# Side-chain swaps in a nanobody against a Tremella mesenterica stress-response protein

The target is the stress-response A/B barrel domain-containing protein of Tremella mesenterica, or possibly one domain of it: MSYQHIVAFKLASPDLLPSFVEEFKTLSQNCLDKNGQRYIKSIRGGKQISPEGMDGGMQVVFIVEFDDKEHAGYYLDNDSAHADFKKLARVKYQVNGVFCLDFVEGQF

The starting binder is a 116-residue nanobody: EVQLVESGGGLVQAGGSLRLSCAASGSISDIDVLGWYRQAPGKQRVVVASIIPEGFTYYSNSVKGRFTISRDNAKNTVYLQMNSLKPEDTAVYYCWLQGEDFPQYWGQGTQVTVSS

Predicted structure:
């Protein structure tokens, strides 16, 4: 069963959203396991467009798919490309809101 | 409560230099991003430069190569060295701080005026 990592972002400067999206998408190529192999199965995402007013100000959402919890843990805690992305999100893109949800498909 | 105190602004001729300082004080549990924004008359407040505790920096294209941001983590102080100043750099410069849980704080601003 695949592990799904949902993350939504709010940027202080929405003009930077297109370049932020391009930067986030590079993680599929730049995130490598200990053997130098890519391990992110997919990155999906889009602009927040719900009209219901329940979005918390989030502007963009991504869904990062992993094969298992072990790969998701490595991504979150150990991957240097992901760590570098988080620094860039802070200093260049000035992310000022983050929301995360993780789940395994079909598990309730 | 967080307070940000800027200093170092003033009047300078084109080509000159200024150094801005900003000290953060108050009830700050975890400071993350420190930086500088500026606002020219009739314009929006825009980012100039920012820095995180690890030393990573960002500069807007209009100041890259001319301005240098630095921080003293022990003093919770951020600096902006502004070289090769142009009349277009004339603005109120605001110190800016974001905490790790995303609270944002602003200084009162310091005027920088670059005469031609």
């Amino acid at each position: 069963m695949s592990y799904q990592h949902i993350v939504a972002f709010k940027l202080a400067s929405p003009d930077l959203l297109p370049s932020f999206v391009e930067e986030f998408k590079t993680l599929s190529q730049n995130c490598l396991d200990k053997n130098g192999q890519r391990y992110i199965k997919s990155i999906r995402g889009g602009k927040q467009i719900s009209p219901e007013g329940m979005d918390g100000g989030m502007q963009v959402v991504f869904i990062v798919e992993f094969d298992d919890k072990e790969h998701a843990g490595y991504y979150l805690d150990n991957d240097s490309a992901h760590a570098d992305f988080k620094k860039l999100a802070r200093v260049k893109y000035q992310v000022n809101g983050v929301f995360c949800l993780d789940f395994v498909e079909g598990q309730f | 409560e967080v307070q940000l105190v800027e200093s170092g602004g003033g009047l300078v001729q084109a080509g000159g230099s200024l150094r801005l300082s900003c000290a953060a004080s108050g009830s700050i549990s975890d400071i993350d991003v420190l930086g500088w924004y500026r606002q020219a008359p009739g314009k929006q407040r825009v980012v100039v430069a920012s820095i995180i505790p690890e030393g990573f920096t960002y500069y807007s294209n209009s100041v890259k190569g001319r301005f240098t941001i630095s921080r003293d983590n022990a003093k919770n102080t951020v600096y902006l060295q502004m070289n090769s100043l142009k009349p277009e750099d004339t603005a109120v410069y605001y110190c800016w701080l974001q905490g790790e849980d995303f609270p944002q704080y602003w200084g009162q601003g310091t005027q920088v005026t670059v005469s031609s």

The site spans target residues D84, K87, R90, V91 and K92 on a helix, Q94 and V95 in a loop, and N96, G97 and V98 on a strand. The nanobody's CDR1 and CDR2 loops face the helix, while CDR3 meets the loop and strand. Numbering is sequential along each chain and follows no antibody scheme.

All structures and binding outcomes here are computed predictions, not measurements. Each mutant is built on and compared with the working design, the best sequence up to that point.

## 1. G99->R/P103->T

Neither G99 nor P103, both in CDR3, makes steady contact with the target. Swapping them is predicted to improve binding, and this mutant becomes the working design. The new residues also lack steady contacts, so the gain has no direct explanation. Replacing a glycine and a proline may change the loop's preferred shape.

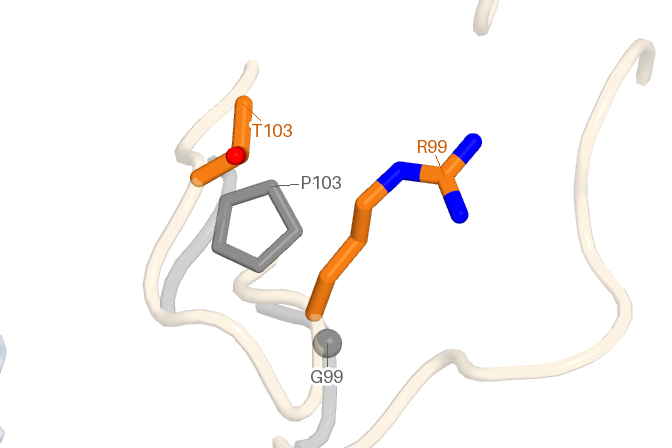
G99->R/P103->T, with old side chains gray and new ones orange; target residues, blue in close-ups, are too distant to appear here. Only one of the repeated predictions is pictured each time, with dashes for its possible hydrogen bonds; only those that persist from model to model count as bonds in the text.

## 2. I52->V

I52 in CDR2 rests against target K87, R90 and V91. Shortening it to valine is predicted to impair binding, so isoleucine stays. V52 still reaches R90 and V91 but loses K87, while framework Y37 picks up contact with target Q94. Isoleucine's extra carbon probably helps fill the space against the helix.

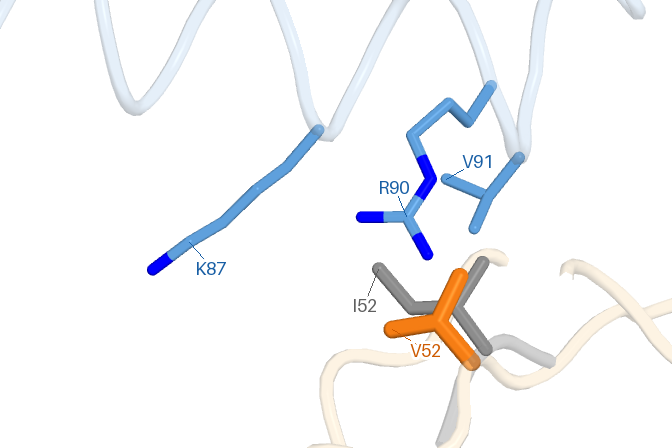
I52->V beside target K87, R90 and V91.

## 3. P53->I/E54->R

In CDR2, P53 grazes target R90 and E54 forms a salt bridge with it. The pair is predicted to be severely damaging and is discarded. The mutant cannot be placed reliably on the target. Repulsion between the new arginine and R90 is a plausible cause, although losing the proline may also matter.

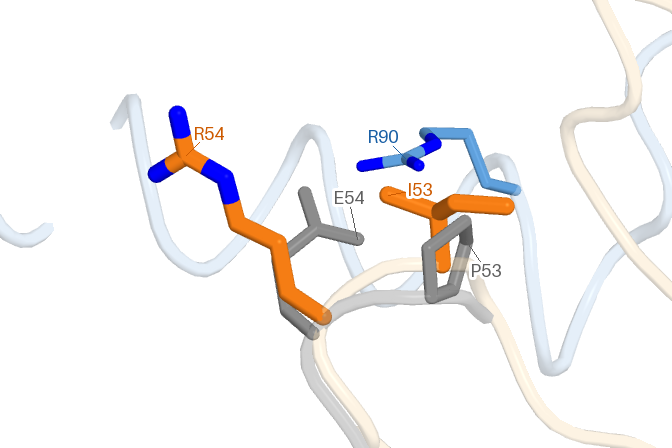
P53->I/E54->R laid onto the earlier design's pose, near target R90.

## 4. V33->K/W96->Y

V33 in CDR1 lies against target R90, and W96 in CDR3 against target Q94. This mutant is predicted to impair binding greatly and is not kept.

The nanobody shifts: K33 contacts target Q94 and hydrogen-bonds to N96 and the V95 backbone, while binder Y96 hardly reaches Q94. New contacts form elsewhere, but binder S50 loses its hydrogen bond to the target V91 backbone, and binder I52 and F56 leave K87. Either swap could be what unseats CDR2.

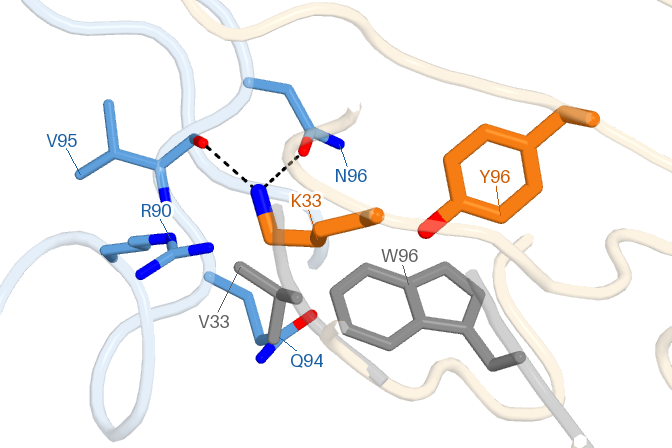
V33->K/W96->Y with target R90, Q94, V95 and N96.

## 5. Y58->L/F102->Y

Y58 in CDR2 covers target V91 and K92, and F102 in CDR3 lies along target V95 through V98. The swaps are predicted to be very harmful, leaving the working design unchanged. No dependable model of the complex emerges. Leucine may cover the helix less well, or the added hydroxyl at 102 may fit poorly.

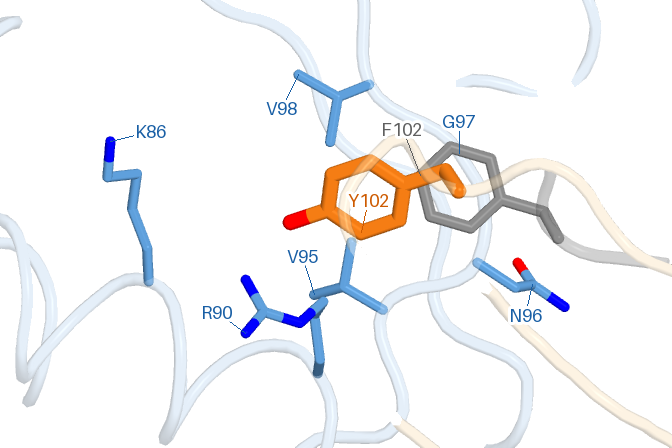
F102->Y with target K86, R90 and V95 through V98.

## 6. Y58->M/F102->M

Methionine now replaces both Y58, over target V91 and K92, and F102, along target V95 through V98. Binding is predicted to be strongly impaired, and the mutant is dropped. Its position on the target is uncertain. Methionine is hydrophobic but flexible, which suggests that at least one of these sites prefers a rigid, flat ring.

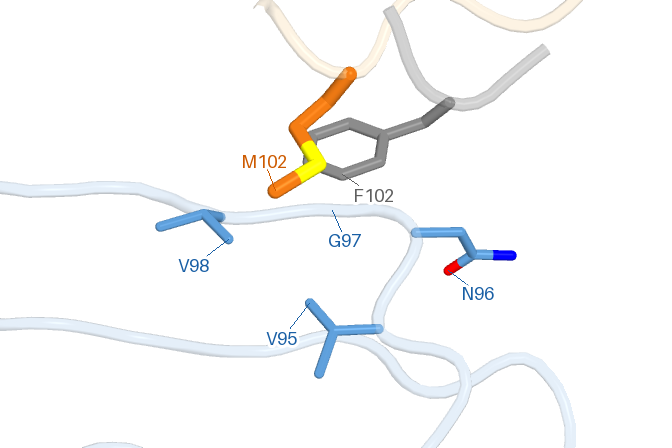
F102->M against target V95, N96, G97 and V98.

## 7. D32->F/P53->E

D32 in CDR1 forms a salt bridge with target R90, which P53 in CDR2 only brushes. The combination is predicted to be advantageous, and both swaps are carried forward.

F32 leans on R90, and E53 forms a salt bridge with target K87. Binder V47 gains contact with target Q94, F56 reaches target D84, and Q98 hydrogen-bonds to R90. In exchange, binder I52 and E54 let go of R90, and W96 leaves Q94. The new charge pair plausibly helps, but neither swap can be credited alone.

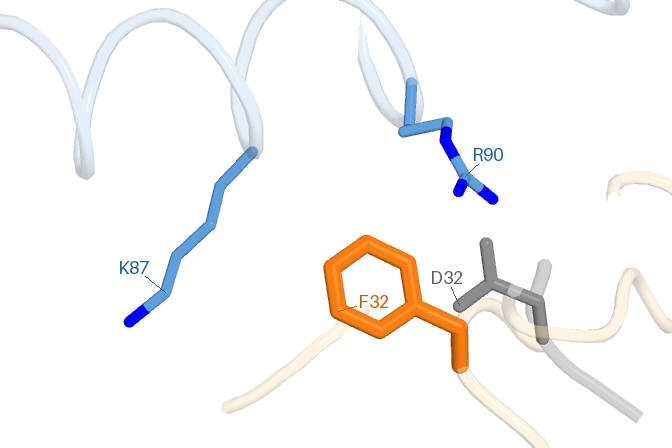
D32->F with target K87 and R90.

## 8. Y58->Q/F102->N

Binder Y58 still covers target V91 and K92, while F102 now touches target R90 as well as V95 through V98. Introducing the amides is predicted to be highly damaging, so the rings remain. The model settles on no trustworthy arrangement. Smaller polar side chains probably supply too little packing surface and cost more to remove from water.

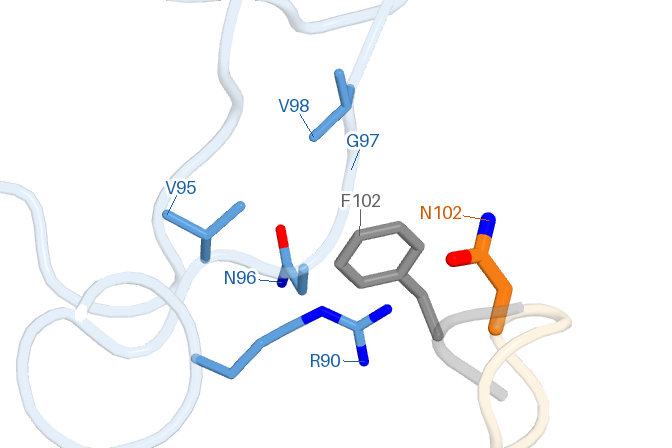
F102->N laid onto the earlier design's pose, with target R90 and V95 through V98.

## 9. E100->R/F102->V

In CDR3, the E100 backbone hydrogen-bonds to target R90, and F102 spans R90 and V95 through V98. These swaps are predicted to impair binding sharply and are set aside. The new contacts cannot be read with confidence. Valine may be too short for this surface, and arginine may be repelled by R90.

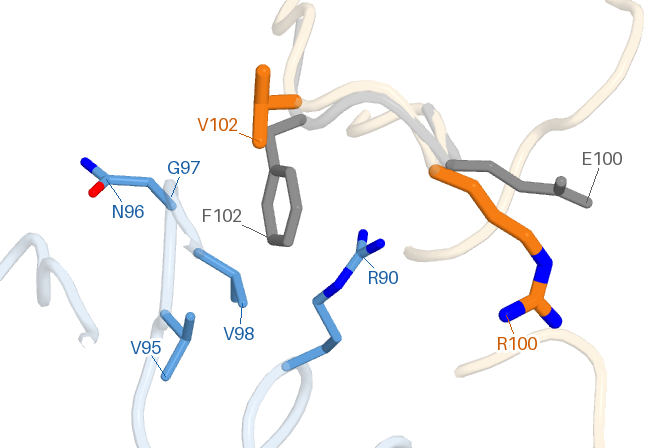
E100->R/F102->V overlaid on the earlier design's pose, with target R90 and V95 through V98.

## 10. Y58->M/F102->Y

This mutant alters Y58, on target V91 and K92, and F102, on target R90 and V95 through V98. It is predicted to be harmful and is not adopted. Y102 preserves the ring's contacts and adds a hydrogen bond to R90, whereas M58 holds V91 but loses K92. Reduced coverage of the helix could explain the loss, though a cost from the new hydroxyl cannot be excluded.

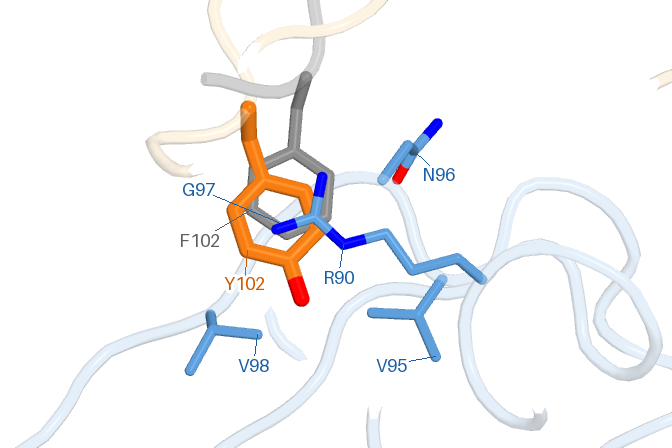
F102->Y alongside target R90 and V95 through V98.

## 11. I52->N/T57->D

In CDR2, I52 sits against target K87 and V91, and T57 skims V91. The polar replacements are predicted to be damaging, and the working design stands.

N52 keeps only V91, and D57 remains peripheral. The salt bridge to K87 passes from binder E53 to E54, and F56 moves from target D84 toward L88 and V91. As with valine, position 52 loses K87, again suggesting that isoleucine's nonpolar bulk is useful.

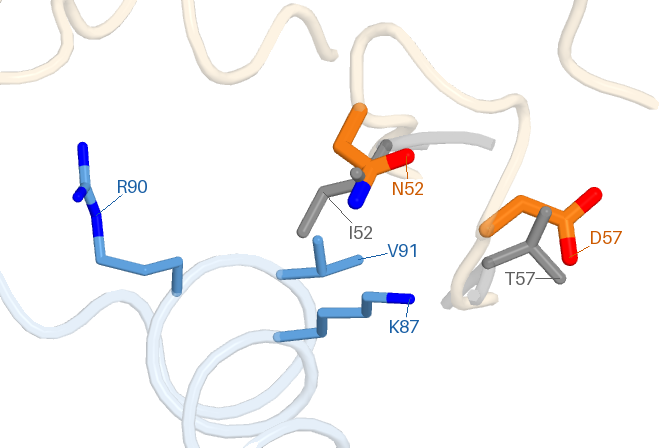
I52->N/T57->D with target K87, R90 and V91.

## 12. I31->G

I31 in CDR1 has no lasting contact with the target. Removing its side chain is predicted to be helpful, and G31 joins the working design.

The G31 backbone hydrogen-bonds to target R90, as does that of binder Q98, and E53 now also packs against target K87. Binder F32 loses its packing on R90, and E100 its backbone bond. Glycine's flexibility probably lets CDR1 turn its backbone toward the arginine.

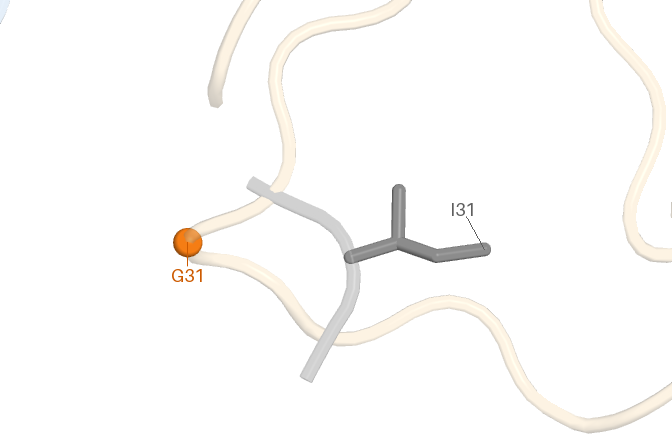
I31->G, with the old binder laid onto the new pose and no target residue near enough to draw.

## 13. G31->Y/Q98->L

Binder G31 bonds to target R90 through its backbone. Q98 in CDR3 hydrogen-bonds to R90 through both backbone and side chain, and also to the target V95 backbone. Replacing them is predicted to be very damaging, so both stay.

Y31 makes no steady contact, L98 scarcely meets V95, and binder R99 loses a backbone bond to R90. The likely cause is the collapse of this polar network, to which either swap could contribute.

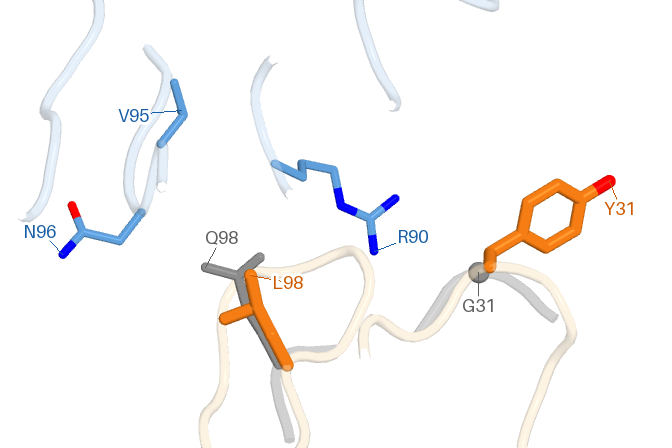
G31->Y/Q98->L with target R90, V95 and N96.

## 14. Y58->K/R99->T

Y58 in CDR2 lies over target V91 and K92, and the R99 backbone in CDR3 bonds to target R90. The mutant is predicted to impair binding severely and is rejected. It has no reliable modelled position. Lysine at 58 would trade a ring for a positive charge near K92, and threonine may distort CDR3.

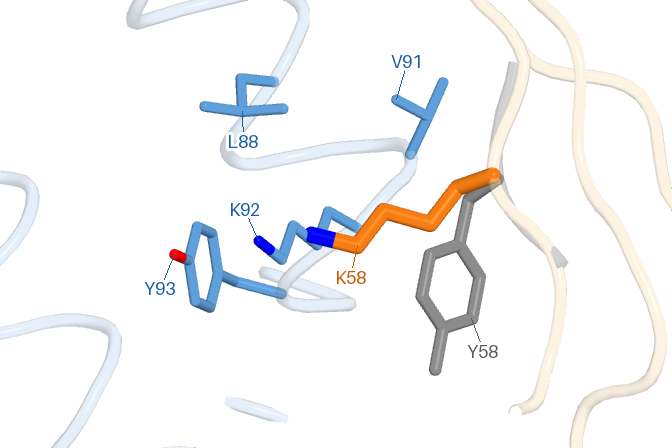
Y58->K laid onto the earlier design's pose, with target L88, V91, K92 and Y93.

## 15. L34->V

L34 in CDR1 makes no persistent target contact. Valine is predicted to be tolerated, with binding about the same, and the working design keeps leucine. V34 likewise stays clear of the target, consistent with a conservative swap outside the interface.

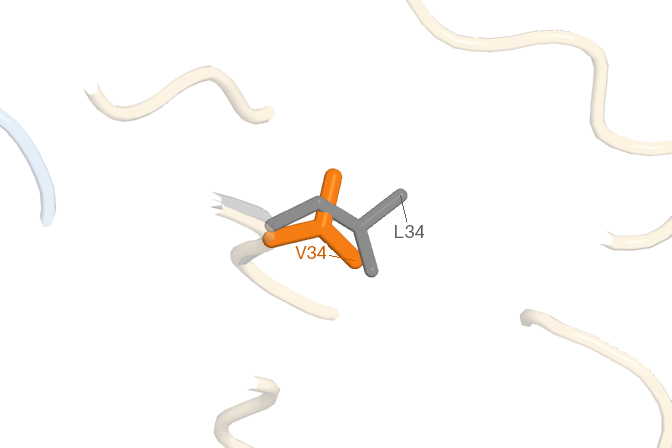
L34->V, with no target residue close enough to show.

## 16. Y58->V/F102->L

Branched aliphatic residues replace Y58, on target V91 and K92, and F102, on target R90 and V95 through V98. Together they are predicted to be highly harmful, and neither is retained. V58 touches the same partners and L102 loses only V95, so the contacts explain little of so large a drop. Aromatic rings may simply cover these surfaces more fully.

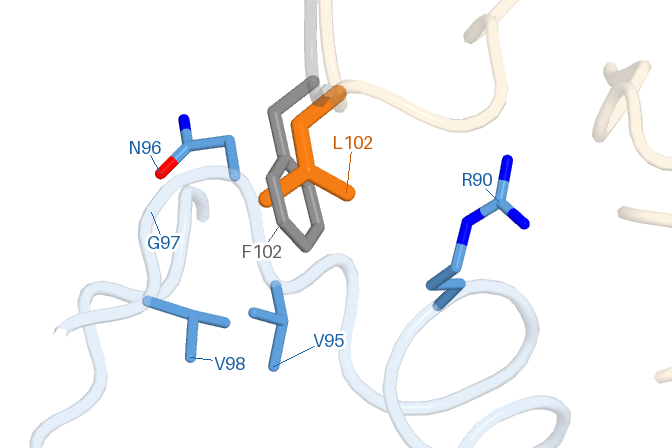
F102->L beside target R90 and V95 through V98.

## 17. E100->D/F102->I

In CDR3, E100 now only grazes target R90, while F102 stretches across R90 and V95 through V98. The pair is predicted to impair binding greatly and is dropped.

D100 stays marginal, and I102 retains just a faint contact with target N96. Binder Q98 loses its side-chain bond to R90, although D101 gains a salt bridge to R90 and a backbone bond with target G97. These polar gains apparently cannot replace the ring's packing.

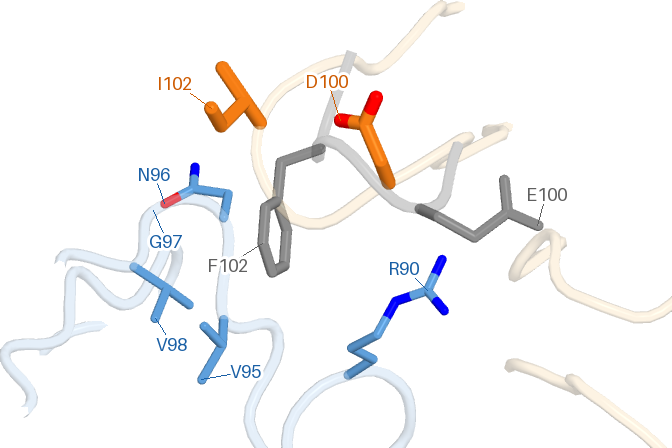
E100->D/F102->I with target R90 and V95 through V98.

## 18. T103->P/Q104->D

T103 in CDR3 has no steady target contact, and its neighbor Q104 lightly touches target N96. Restoring proline and adding aspartate is predicted to be strongly damaging, so the working design is unchanged.

Neither new residue holds the target, yet binder V47 leaves target Q94 and Q98 loses its bond to the V95 backbone. An indirect effect on CDR3 shape is plausible and would fit mutant 1, where this proline was removed.

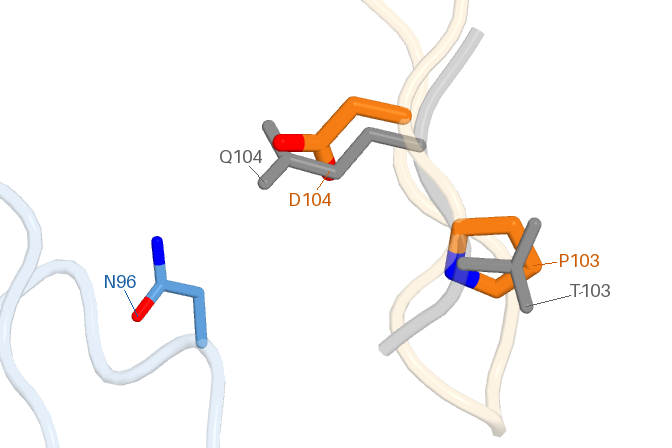
T103->P/Q104->D near target N96.

## 19. F32->G/F56->N

F32 in CDR1 now only brushes target R90, whereas F56 in CDR2 rests on target D84 and K87. Removing both rings is predicted to be harmful, and the mutant is not kept.

G32 has no steady contact, and N56 just skims target K87 and V91. Binder E53 loses K87 and V33 loses V91, while I52 and E54 return to R90 and W96 to Q94. F56 may help seat CDR2 by K87, though a looser CDR1 could also contribute.

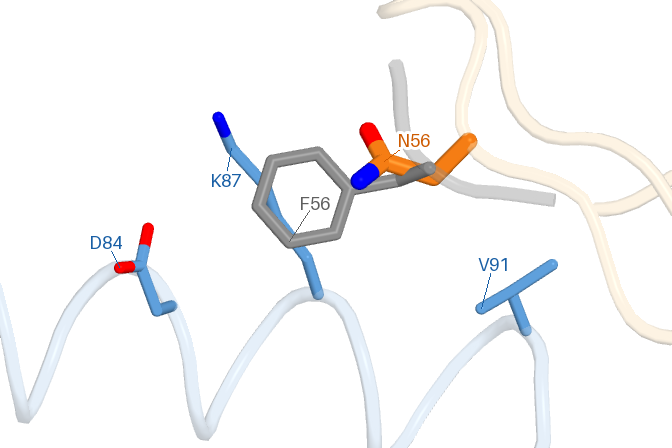
F56->N with target D84, K87 and V91.

## The final design and what the target favors

The best design is mutant 12, which carries I31->G/D32->F/P53->E/G99->R/P103->T: EVQLVESGGGLVQAGGSLRLSCAASGSISDGFVLGWYRQAPGKQRVVVASIIEEGFTYYSNSVKGRFTISRDNAKNTVYLQMNSLKPEDTAVYYCWLQREDFTQYWGQGTQVTVSS

Together these swaps are predicted to improve binding greatly over the start, and the interface is modelled with moderate confidence.

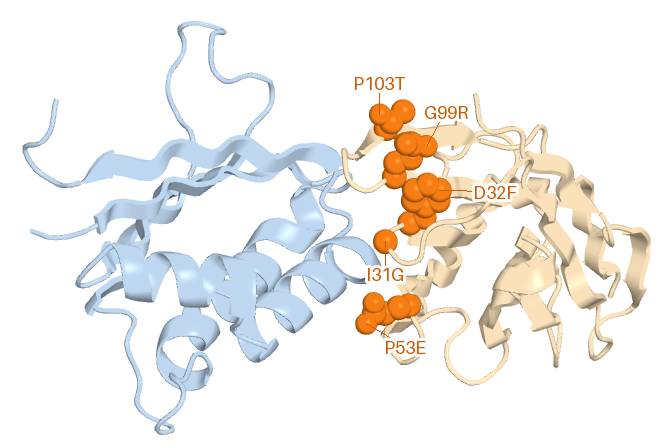
The final complex, with the target pale blue, the binder pale orange and side chains that differ from the start as orange spheres.

The predictions favor aromatic rings at binder positions 58 and 102: tyrosine over target V91 and K92, and phenylalanine across R90 and V95 through V98. Every mutant altering either fares worse, although neither is changed alone.

Along the target helix, they favor isoleucine at 52, where even valine falls short. Paired swaps also support a small hydrophobic residue at 33, and glutamate at 53 with phenylalanine at 56 beside target K87. Target R90 is best served by hydrogen bonds, from the backbones of binder G31, Q98 and R99 and from the Q98 amide, with Q98 also bonding to the target V95 backbone.

The predictions argue against new positive charges facing the basic helix, smaller or polar replacements for the packing residues, and proline at 103 combined with aspartate at 104, which may disturb CDR3 without touching the target.